# Tuning a minibinder against a HEPN domain-containing protein

The target was a HEPN domain-containing protein.

Target sequence: MREEARLLWEQALEDLKTAEVLIEVKRYYASVFFSQQAAEKALKALYIEVKREFPPKTHSLLRLSNELGIKDEEIIDAVLDLNPEYIVTRYPDAANEVPAKIYNERIAVEHLEKAKKVIEFCRQKLGL

Starting minibinder: SSLYEEIVAALRKRRSDEVGKDFIEYLEEKYEDYDGDDDDFIDFFVEVFDEFFSSDFFLRFFLQ

Folding the sequences together gives this model.
């Protein structure tokens, strides 16, 4: 595996571990952010290995997935759910209309599990 | 307990590996100058995390 892809993959695993820690300390919004980041880095690592190019500078998991040709419905569903969480952090006015109680333990656990599905898909494609 | 103390305790419980220990030490060093409250701490934590885990990527790929 290319060095850049390996570093992104390892960073994805660190993001995922951090998402778990943040659930334990009840910081559910932050956990969701790290789950999105973990999936993004795993997809970018796969992109480098499959395309042999720099990944686009995007936070859109859907764009990365489409360019990778991912057709697995379970993975696309996970990507779609994880994708909006980055948009919420990029538009603070919309986040100010979404009270903290929208991000609860159940939602954070669901996003963590979806990030794990994306990461496992990438792991298999990378031969790890 | 502050959020910092809770996060460090959770990290110590979950991370006994070398990378985890190194990150905890880095976080502790950066926290010495932290003067915010718990509400601001998550942004600080994310910044420290990105500094620690992203620096090797830049050094190995763009600066080395």
């Amino acid at each position: 595996m290319r060095e850049e892809a390996r570093l992104l993959w390892e960073q994805a695993l660190e993001d995922l571990k951090t998402a778990e820690v943040l659930i334990e300390v009840k910081r559910y919004y932050a956990s969701v952010f790290f789950s999105q980041q973990a999936a993004e880095k795993a997809l970018k690592a796969l992109y480098i290995e499959v395309k042999r190019e720099f990944p686009p500078k995007t936070h859109s998991l859907l764009r990365l997935s489409n360019e990778l040709g991912i057709k697995d419905e379970e993975i696309i569903d996970a990507v779609l759910d994880l994708n909006p969480e980055y948009i919420v952090t990029r538009y603070p006015d919309a986040a100010n209309e979404v009270p903290a109680k929208i991000y609860n333990e159940r939602i954070a656990v669901e996003h963590l599990e979806k990030a794990k599905k994306v990461i496992e898909f990438c792991r298999q494609k990378l031969g790890l | 307990s502050s959020l910092y103390e809770e996060i460090v305790a959770a990290l110590r419980k979950r991370r006994s590996d070398e990378v985890g220990k190194d990150f905890i030490e880095y976080l502790e060093e950066k926290y010495e100058d932290y003067d915010g409250d718990d509400d601001d701490f998550i942004d600080f934590f994310v910044e420290v995390f990105d500094e620690f885990f992203s620096s090797d990527f830049f050094l190995r790929f763009f600066l080395q």

All structures and changes in binding described here were computed predictions, not measurements.

## Helix 3 of the binder

The first mutant combined F49->H and F53->L in the binder's helix 3, and its modelled interaction was weaker than that of the starting design. F49 had packed against target E14, D15, T18 and F34, while F53 had rested on target E14 and made a backbone hydrogen bond to Q11. In the mutant the binder shifted: H49 lay against target F34 and Q37 and hydrogen-bonded to K41, which L53 also touched. Binder K13 lost its salt bridge to target E24, and new packing elsewhere apparently did not compensate. The starting design remained the template, meaning the best design so far and the parent of the next mutant.

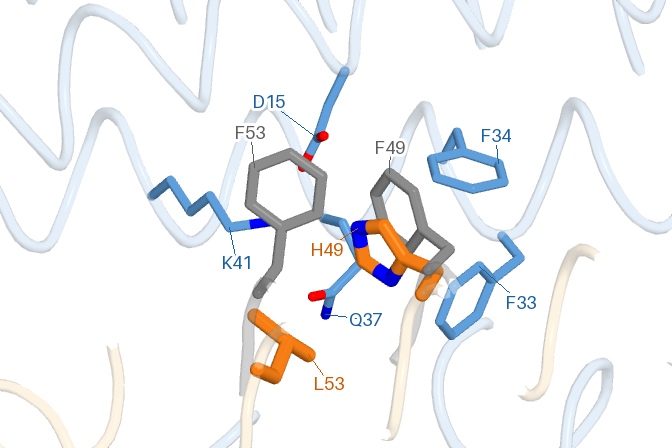
F49->H and F53->L near target D15, F33, F34, Q37 and K41, with the old binder laid onto the new pose, old side chains in gray, new ones in orange and target residues in blue. These views use one predicted model apiece and draw its polar contacts as dashes; the text follows the consensus of the predictions, so the two can differ.

D43->E, in the same helix, was predicted to be highly damaging. D43 had no steady contact with the target, yet lengthening it by one methylene group, with no change in charge, left the binder without a reliable placement. The contacts did not explain this result.

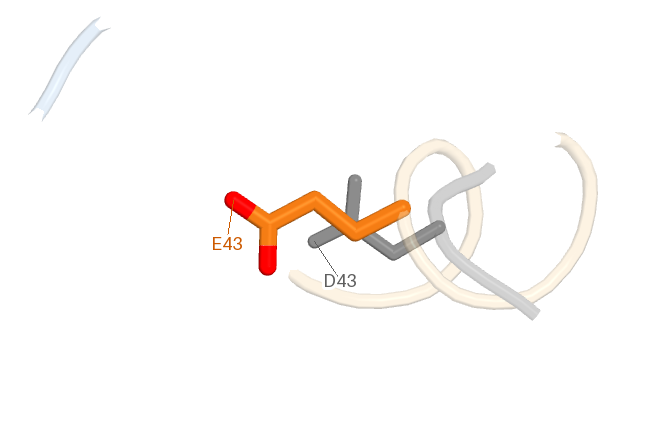
D43->E, with no target residue near enough to be drawn.

Pairing V46->L with F53->A was expected to hurt badly. V46 had sat against the rings of target F33 and F34, and F53 against target E14, but the mutant could not be positioned with confidence. Leucine may have fitted poorly where the compact valine had been, or alanine may have removed needed packing. The pair could not distinguish these possibilities.

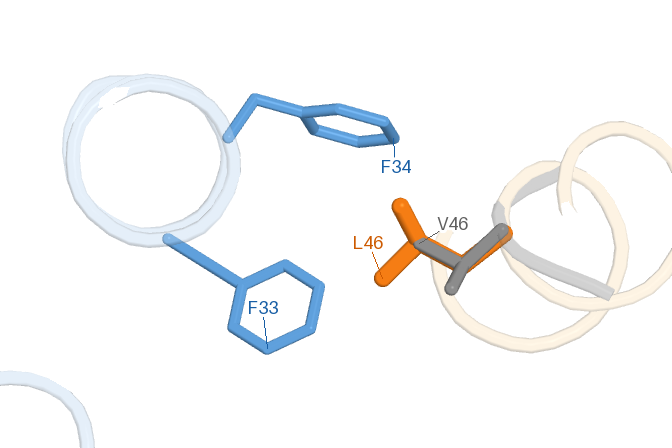
V46->L beside target F33 and F34, with the mutant laid onto the template's pose.

## Helix 1, the adjoining loop and helix 4

With A10->Y in helix 1 and D56->I in helix 4, the modelled interaction became far weaker. A10 had only grazed target V21, E24 and V25, and D56 had just reached target L7. No dependable complex emerged. A small residue close to the target does not always have room to grow, so tyrosine may have crowded the interface, although the isoleucine could also have been responsible.

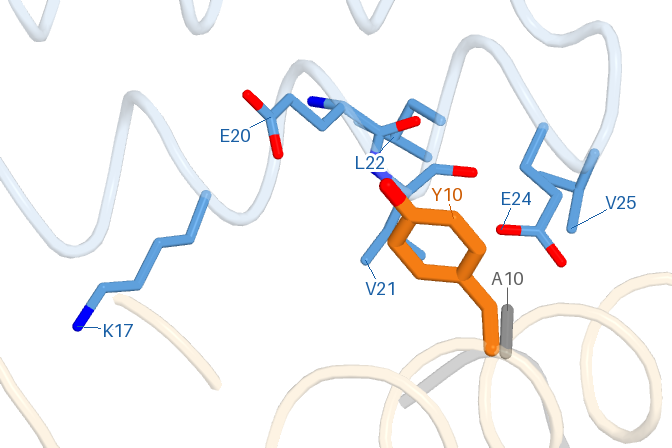
A10->Y among target K17, E20, V21, L22, E24 and V25, with the mutant superimposed on the template's pose.

The loop mutation R15->L was predicted to be severely damaging. R15 had formed a salt bridge with target E14 and packed along target K17, despite the nearby positive charge of that lysine. Leucine removed the like-charge pairing but could not form the salt bridge, and the binder's position became uncertain. This suggested that attraction to E14 outweighed any repulsion from K17.

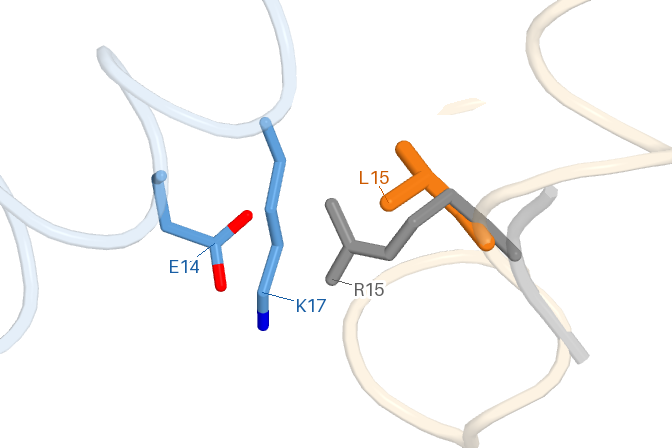
R15->L next to target E14 and K17, with the mutant placed on the template's pose.

E6->H in helix 1, together with F61->K in helix 4, greatly weakened the modelled interaction. E6 had leaned on target V25, and F61 had brushed target F54. The mutant had no convincing bound arrangement. Both mutations made the binder less negative, but such modest original contacts offered no clear reason for so large a loss.

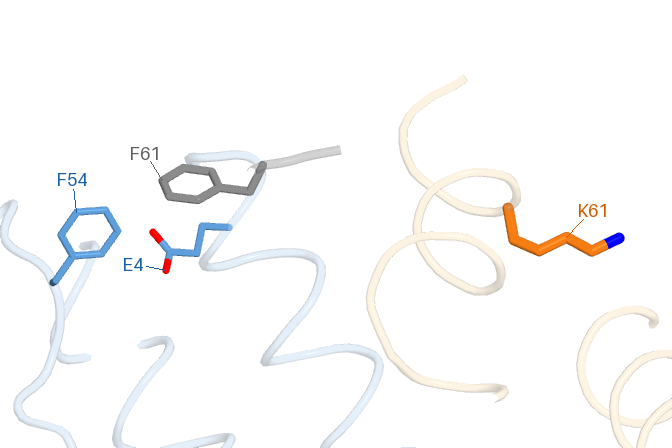
F61->K near target E4 and F54, with the mutant overlaid on the template's pose.

## The target surface around E14 and T18

F49->H on its own was predicted to be highly advantageous. Like the phenylalanine, H49 packed against target D15, T18 and F34. It gave up contact with target E14 but added a hydrogen bond to T18. Binder F45 also gained packing against target L22, while binder L3 let go of target V25.

Histidine probably suited this partly polar patch because it offers a flat ring for packing along with nitrogens for hydrogen bonding. The comparison also pointed to F53->L, at least alongside H49, as the liability in the first mutant. F49->H was carried forward in the new template.

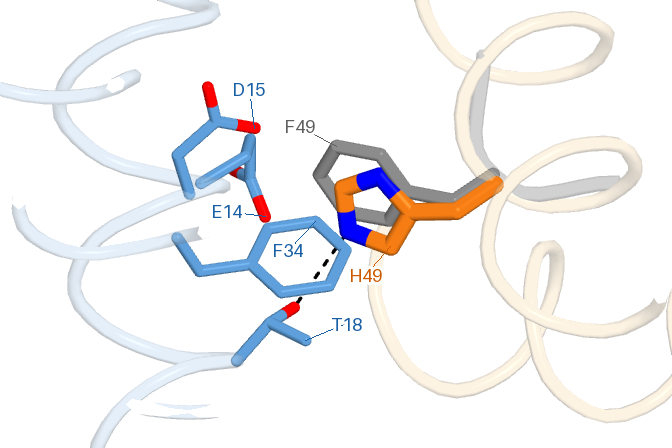
F49->H with target E14, D15, T18 and F34.

On this template, R15->W was expected to hurt severely. The arginine had still been paired with target E14 and lying along K17, whereas the tryptophan mutant had no trustworthy placement. As with leucine, hydrophobic surface seemed a poor replacement for the positive charge.

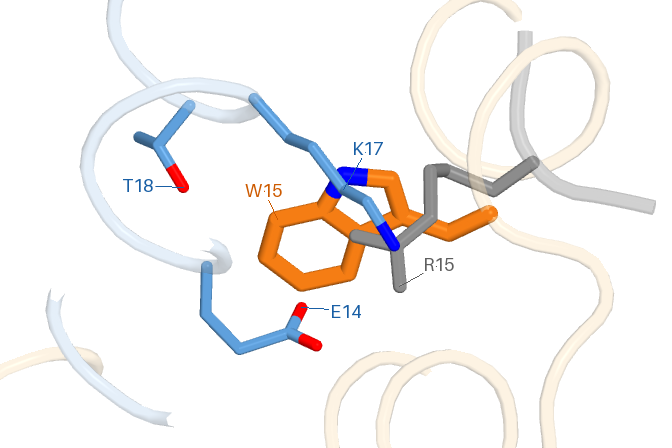
R15->W near target E14, K17 and T18.

## Helix 4 and the target's N-terminal helix

The next mutant carried L59->R and F62->V in helix 4, and the modelled interaction got stronger. L59 had packed against target L7 and L8. R59 kept the L7 contact and formed salt bridges with target E3 and E4. F62 had lain on target F54 and P55, whereas V62 sat against target R6 and E10. Binder F58 also gained packing with target E10, Q11 and E14.

Arginine plausibly fitted because its aliphatic stem can lie on a leucine while its charged tip reaches neighbouring glutamates. Since the mutations came together, neither could take sole credit. Both joined F49->H in the template.

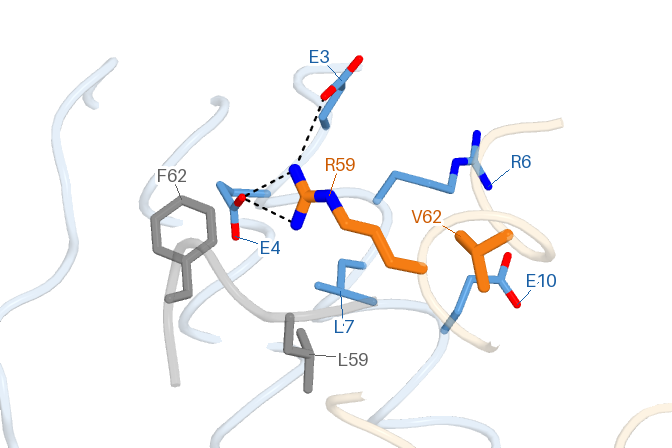
L59->R and F62->V with target E3, E4, R6, L7 and E10, the old binder laid onto the new pose.

## The target surface from T18 to F34

F45->L in helix 3 made the modelled interaction much weaker. F45 had spanned target T18, L22 and F34, and with leucine there the complex could no longer be predicted reliably. Although leucine is also hydrophobic, it probably lacked the reach and flat face needed to cover this patch.

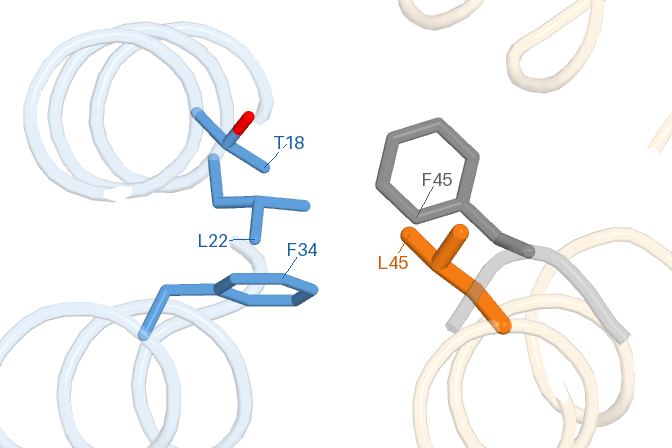
F45->L facing target T18, L22 and F34.

E6->F in helix 1 was predicted to be very damaging. In the template E6 only skimmed target V25, and the phenylalanine did no more, so it probably added hydrophobic surface without burying it. Farther away, binder F58 left target E10, Q11 and E14 for E4, binder S54 hydrogen-bonded to target Q11, and binder F57 met target F54. This rearrangement may have contributed to the loss, but the local contacts did not show why it occurred.

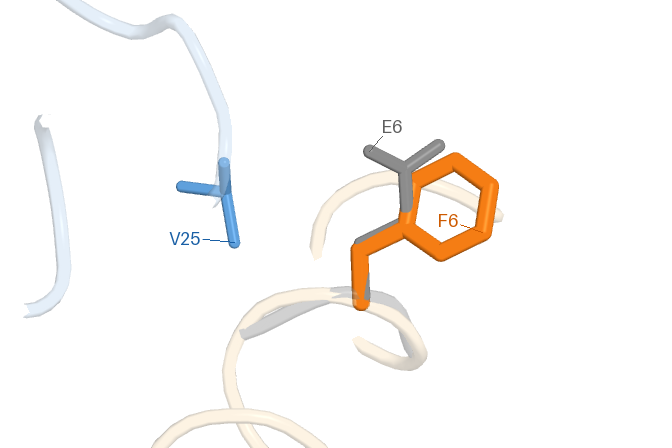
E6->F beside target V25.

R14->Y, also in helix 1, was predicted to be tolerated, leaving the interaction about unchanged. R14 had formed salt bridges with target E20 and E24 and packed against V21. Tyrosine instead lay against target E24 and hydrogen-bonded to it, while binder K13 lost its salt bridge to that residue. These charge pairs therefore appeared replaceable by a mix of packing and hydrogen bonding. With no predicted gain, the template kept R14.

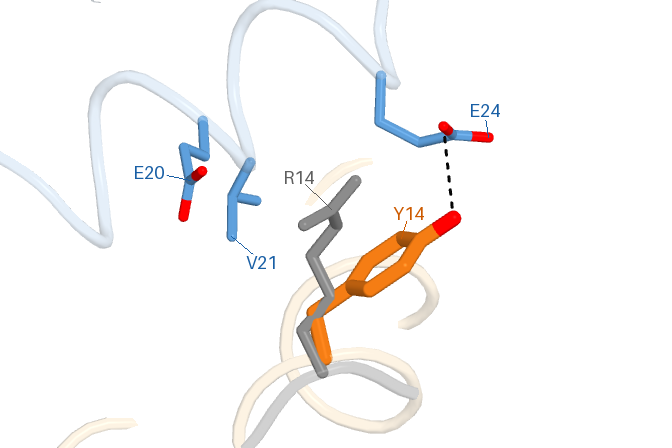
R14->Y with target E20, V21 and E24.

## The target surface from L7 to K17

Combining K13->R in helix 1 with F53->R in helix 3 was expected to hurt. R13 preserved the salt bridge to target E24. R53 retained the backbone hydrogen bond to target Q11 and the E14 contact, and added packing against Q11 and D15 and a salt bridge to D15.

However, R53 also came close to the positive target K41, binder D17 approached the negative target E14, and binder H49 traded its contact with target D15 for E14. Repulsion may have outweighed the new salt bridge, though a cost from K13->R could not be excluded.

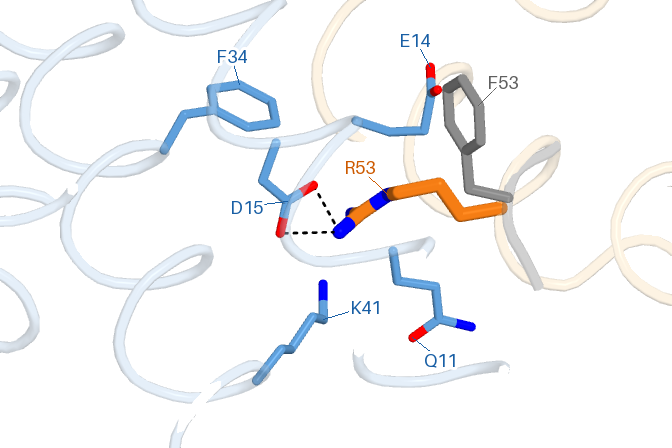
F53->R among target Q11, E14, D15, F34 and K41.

With R59->V in helix 4, the modelled interaction got weaker. Valine packed against target L7 and L8, as the original leucine had, but could not form the salt bridges to E3 and E4. Binder F58 also withdrew from target L7, E10 and Q11, and new contacts made by binder S54, D56 and F58 apparently did not make up the difference. This supported the inference that arginine had contributed to the earlier helix 4 gain, through its charge and perhaps by holding F58 in place.

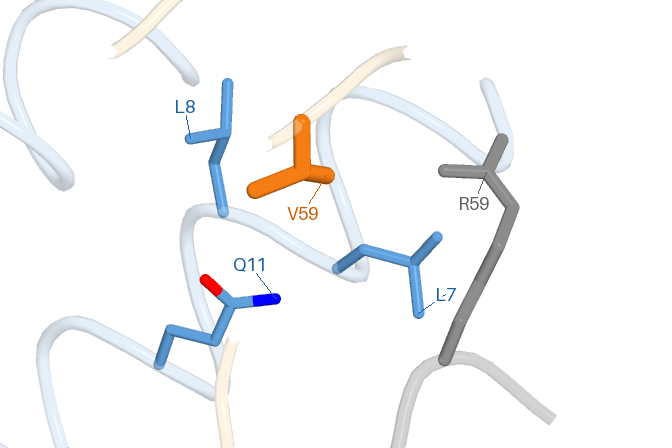
R59->V near target L7, L8 and Q11, with the old binder superimposed on the new pose.

F53->W in helix 3 was predicted to be strongly damaging. Tryptophan hydrogen-bonded to target Q11 and packed against Q11 and K41, in place of the phenylalanine's contact with E14. The whole binder shifted: its L11 moved from target V21 to T18, and its K13 lost the salt bridge to target E24. The larger ring may not have fitted the original arrangement. Mutants with leucine, alanine or arginine here had also fared worse, consistent with a preference for phenylalanine, though each of those carried a second mutation.

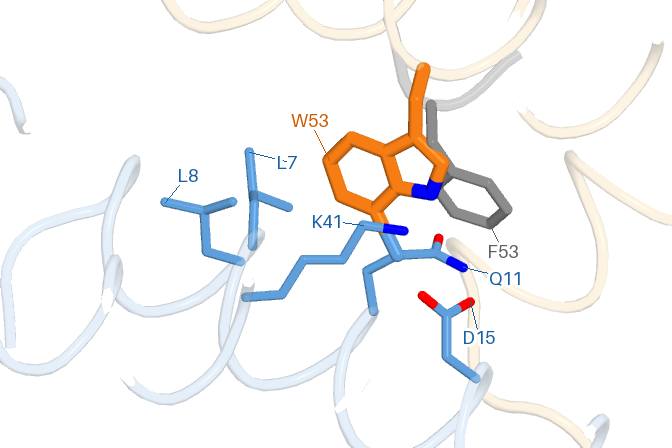
F53->W with target L7, L8, Q11, D15 and K41, the old binder overlaid on the new pose.

R15->F in the loop, paired with L63->H in helix 4, weakened the modelled interaction. F15 packed against target K17, T18 and V21 but lacked the salt bridge to E14, while H63 touched target E3 and R6 as leucine had. Elsewhere, gains included a salt bridge from binder D17 to target K17 and a backbone hydrogen bond from binder V62 to target R6, but binder H49 lost contact with target D15. The outcome fitted the earlier signs that position 15 needed its charge, although the effect of L63->H was not isolated. The template stayed as it was.

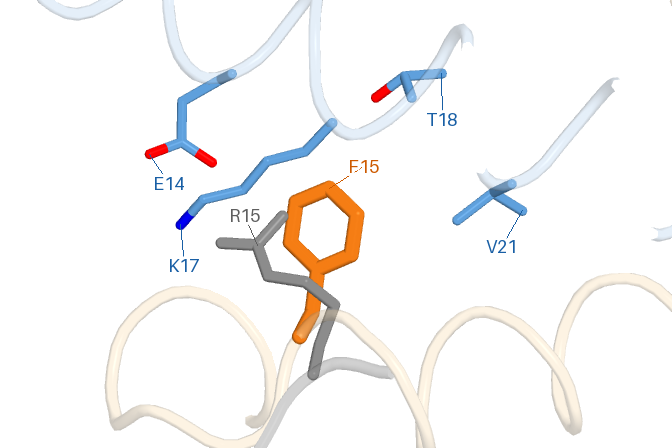
R15->F beside target E14, K17, T18 and V21.

## The whole interface

The best design carried F49->H, L59->R and F62->V. Its interface was predicted with confidence, and its modelled interaction was far stronger than that of the starting design.

Final sequence: SSLYEEIVAALRKRRSDEVGKDFIEYLEEKYEDYDGDDDDFIDFFVEVHDEFFSSDFFRRFVLQ

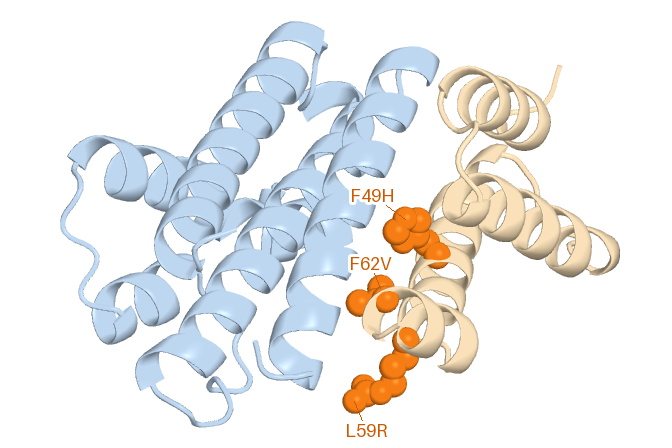
The final complex, with the target in pale blue, the binder in pale orange and the side chains changed by F49->H, L59->R and F62->V as orange spheres.

On the binder's helix 3, the predictions favored hydrophobic packing next to a polar ring. I42 lay against target R27 and A30, the aromatic F45 covered target T18, L22 and F34, and the compact V46 met target F33 and F34. Histidine at 49, hydrogen-bonded to target T18, gave the clearest predicted gain, and phenylalanine was preferred at 53, beside target Q11 and E14.

Around this core, they favored positive side chains facing the target's glutamates, especially binder R15 at target E14 and binder R59 at target E3 and E4. Binder K13 and R14 served the patch at target E20 and E24, where tyrosine at 14 did about as well. Hydrophobic residues completed the interface, with binder L3, I7 and L11 against target R27, V25 and V21, and binder F58, V62 and L63 along the target's N-terminal helix.

The predictions argued against replacing binder R15 or R59 with hydrophobic residues, shrinking F45, enlarging F53 or placing phenylalanine at position 6. They also advised caution away from the contacts, since even the conservative D43->E was expected to hurt badly.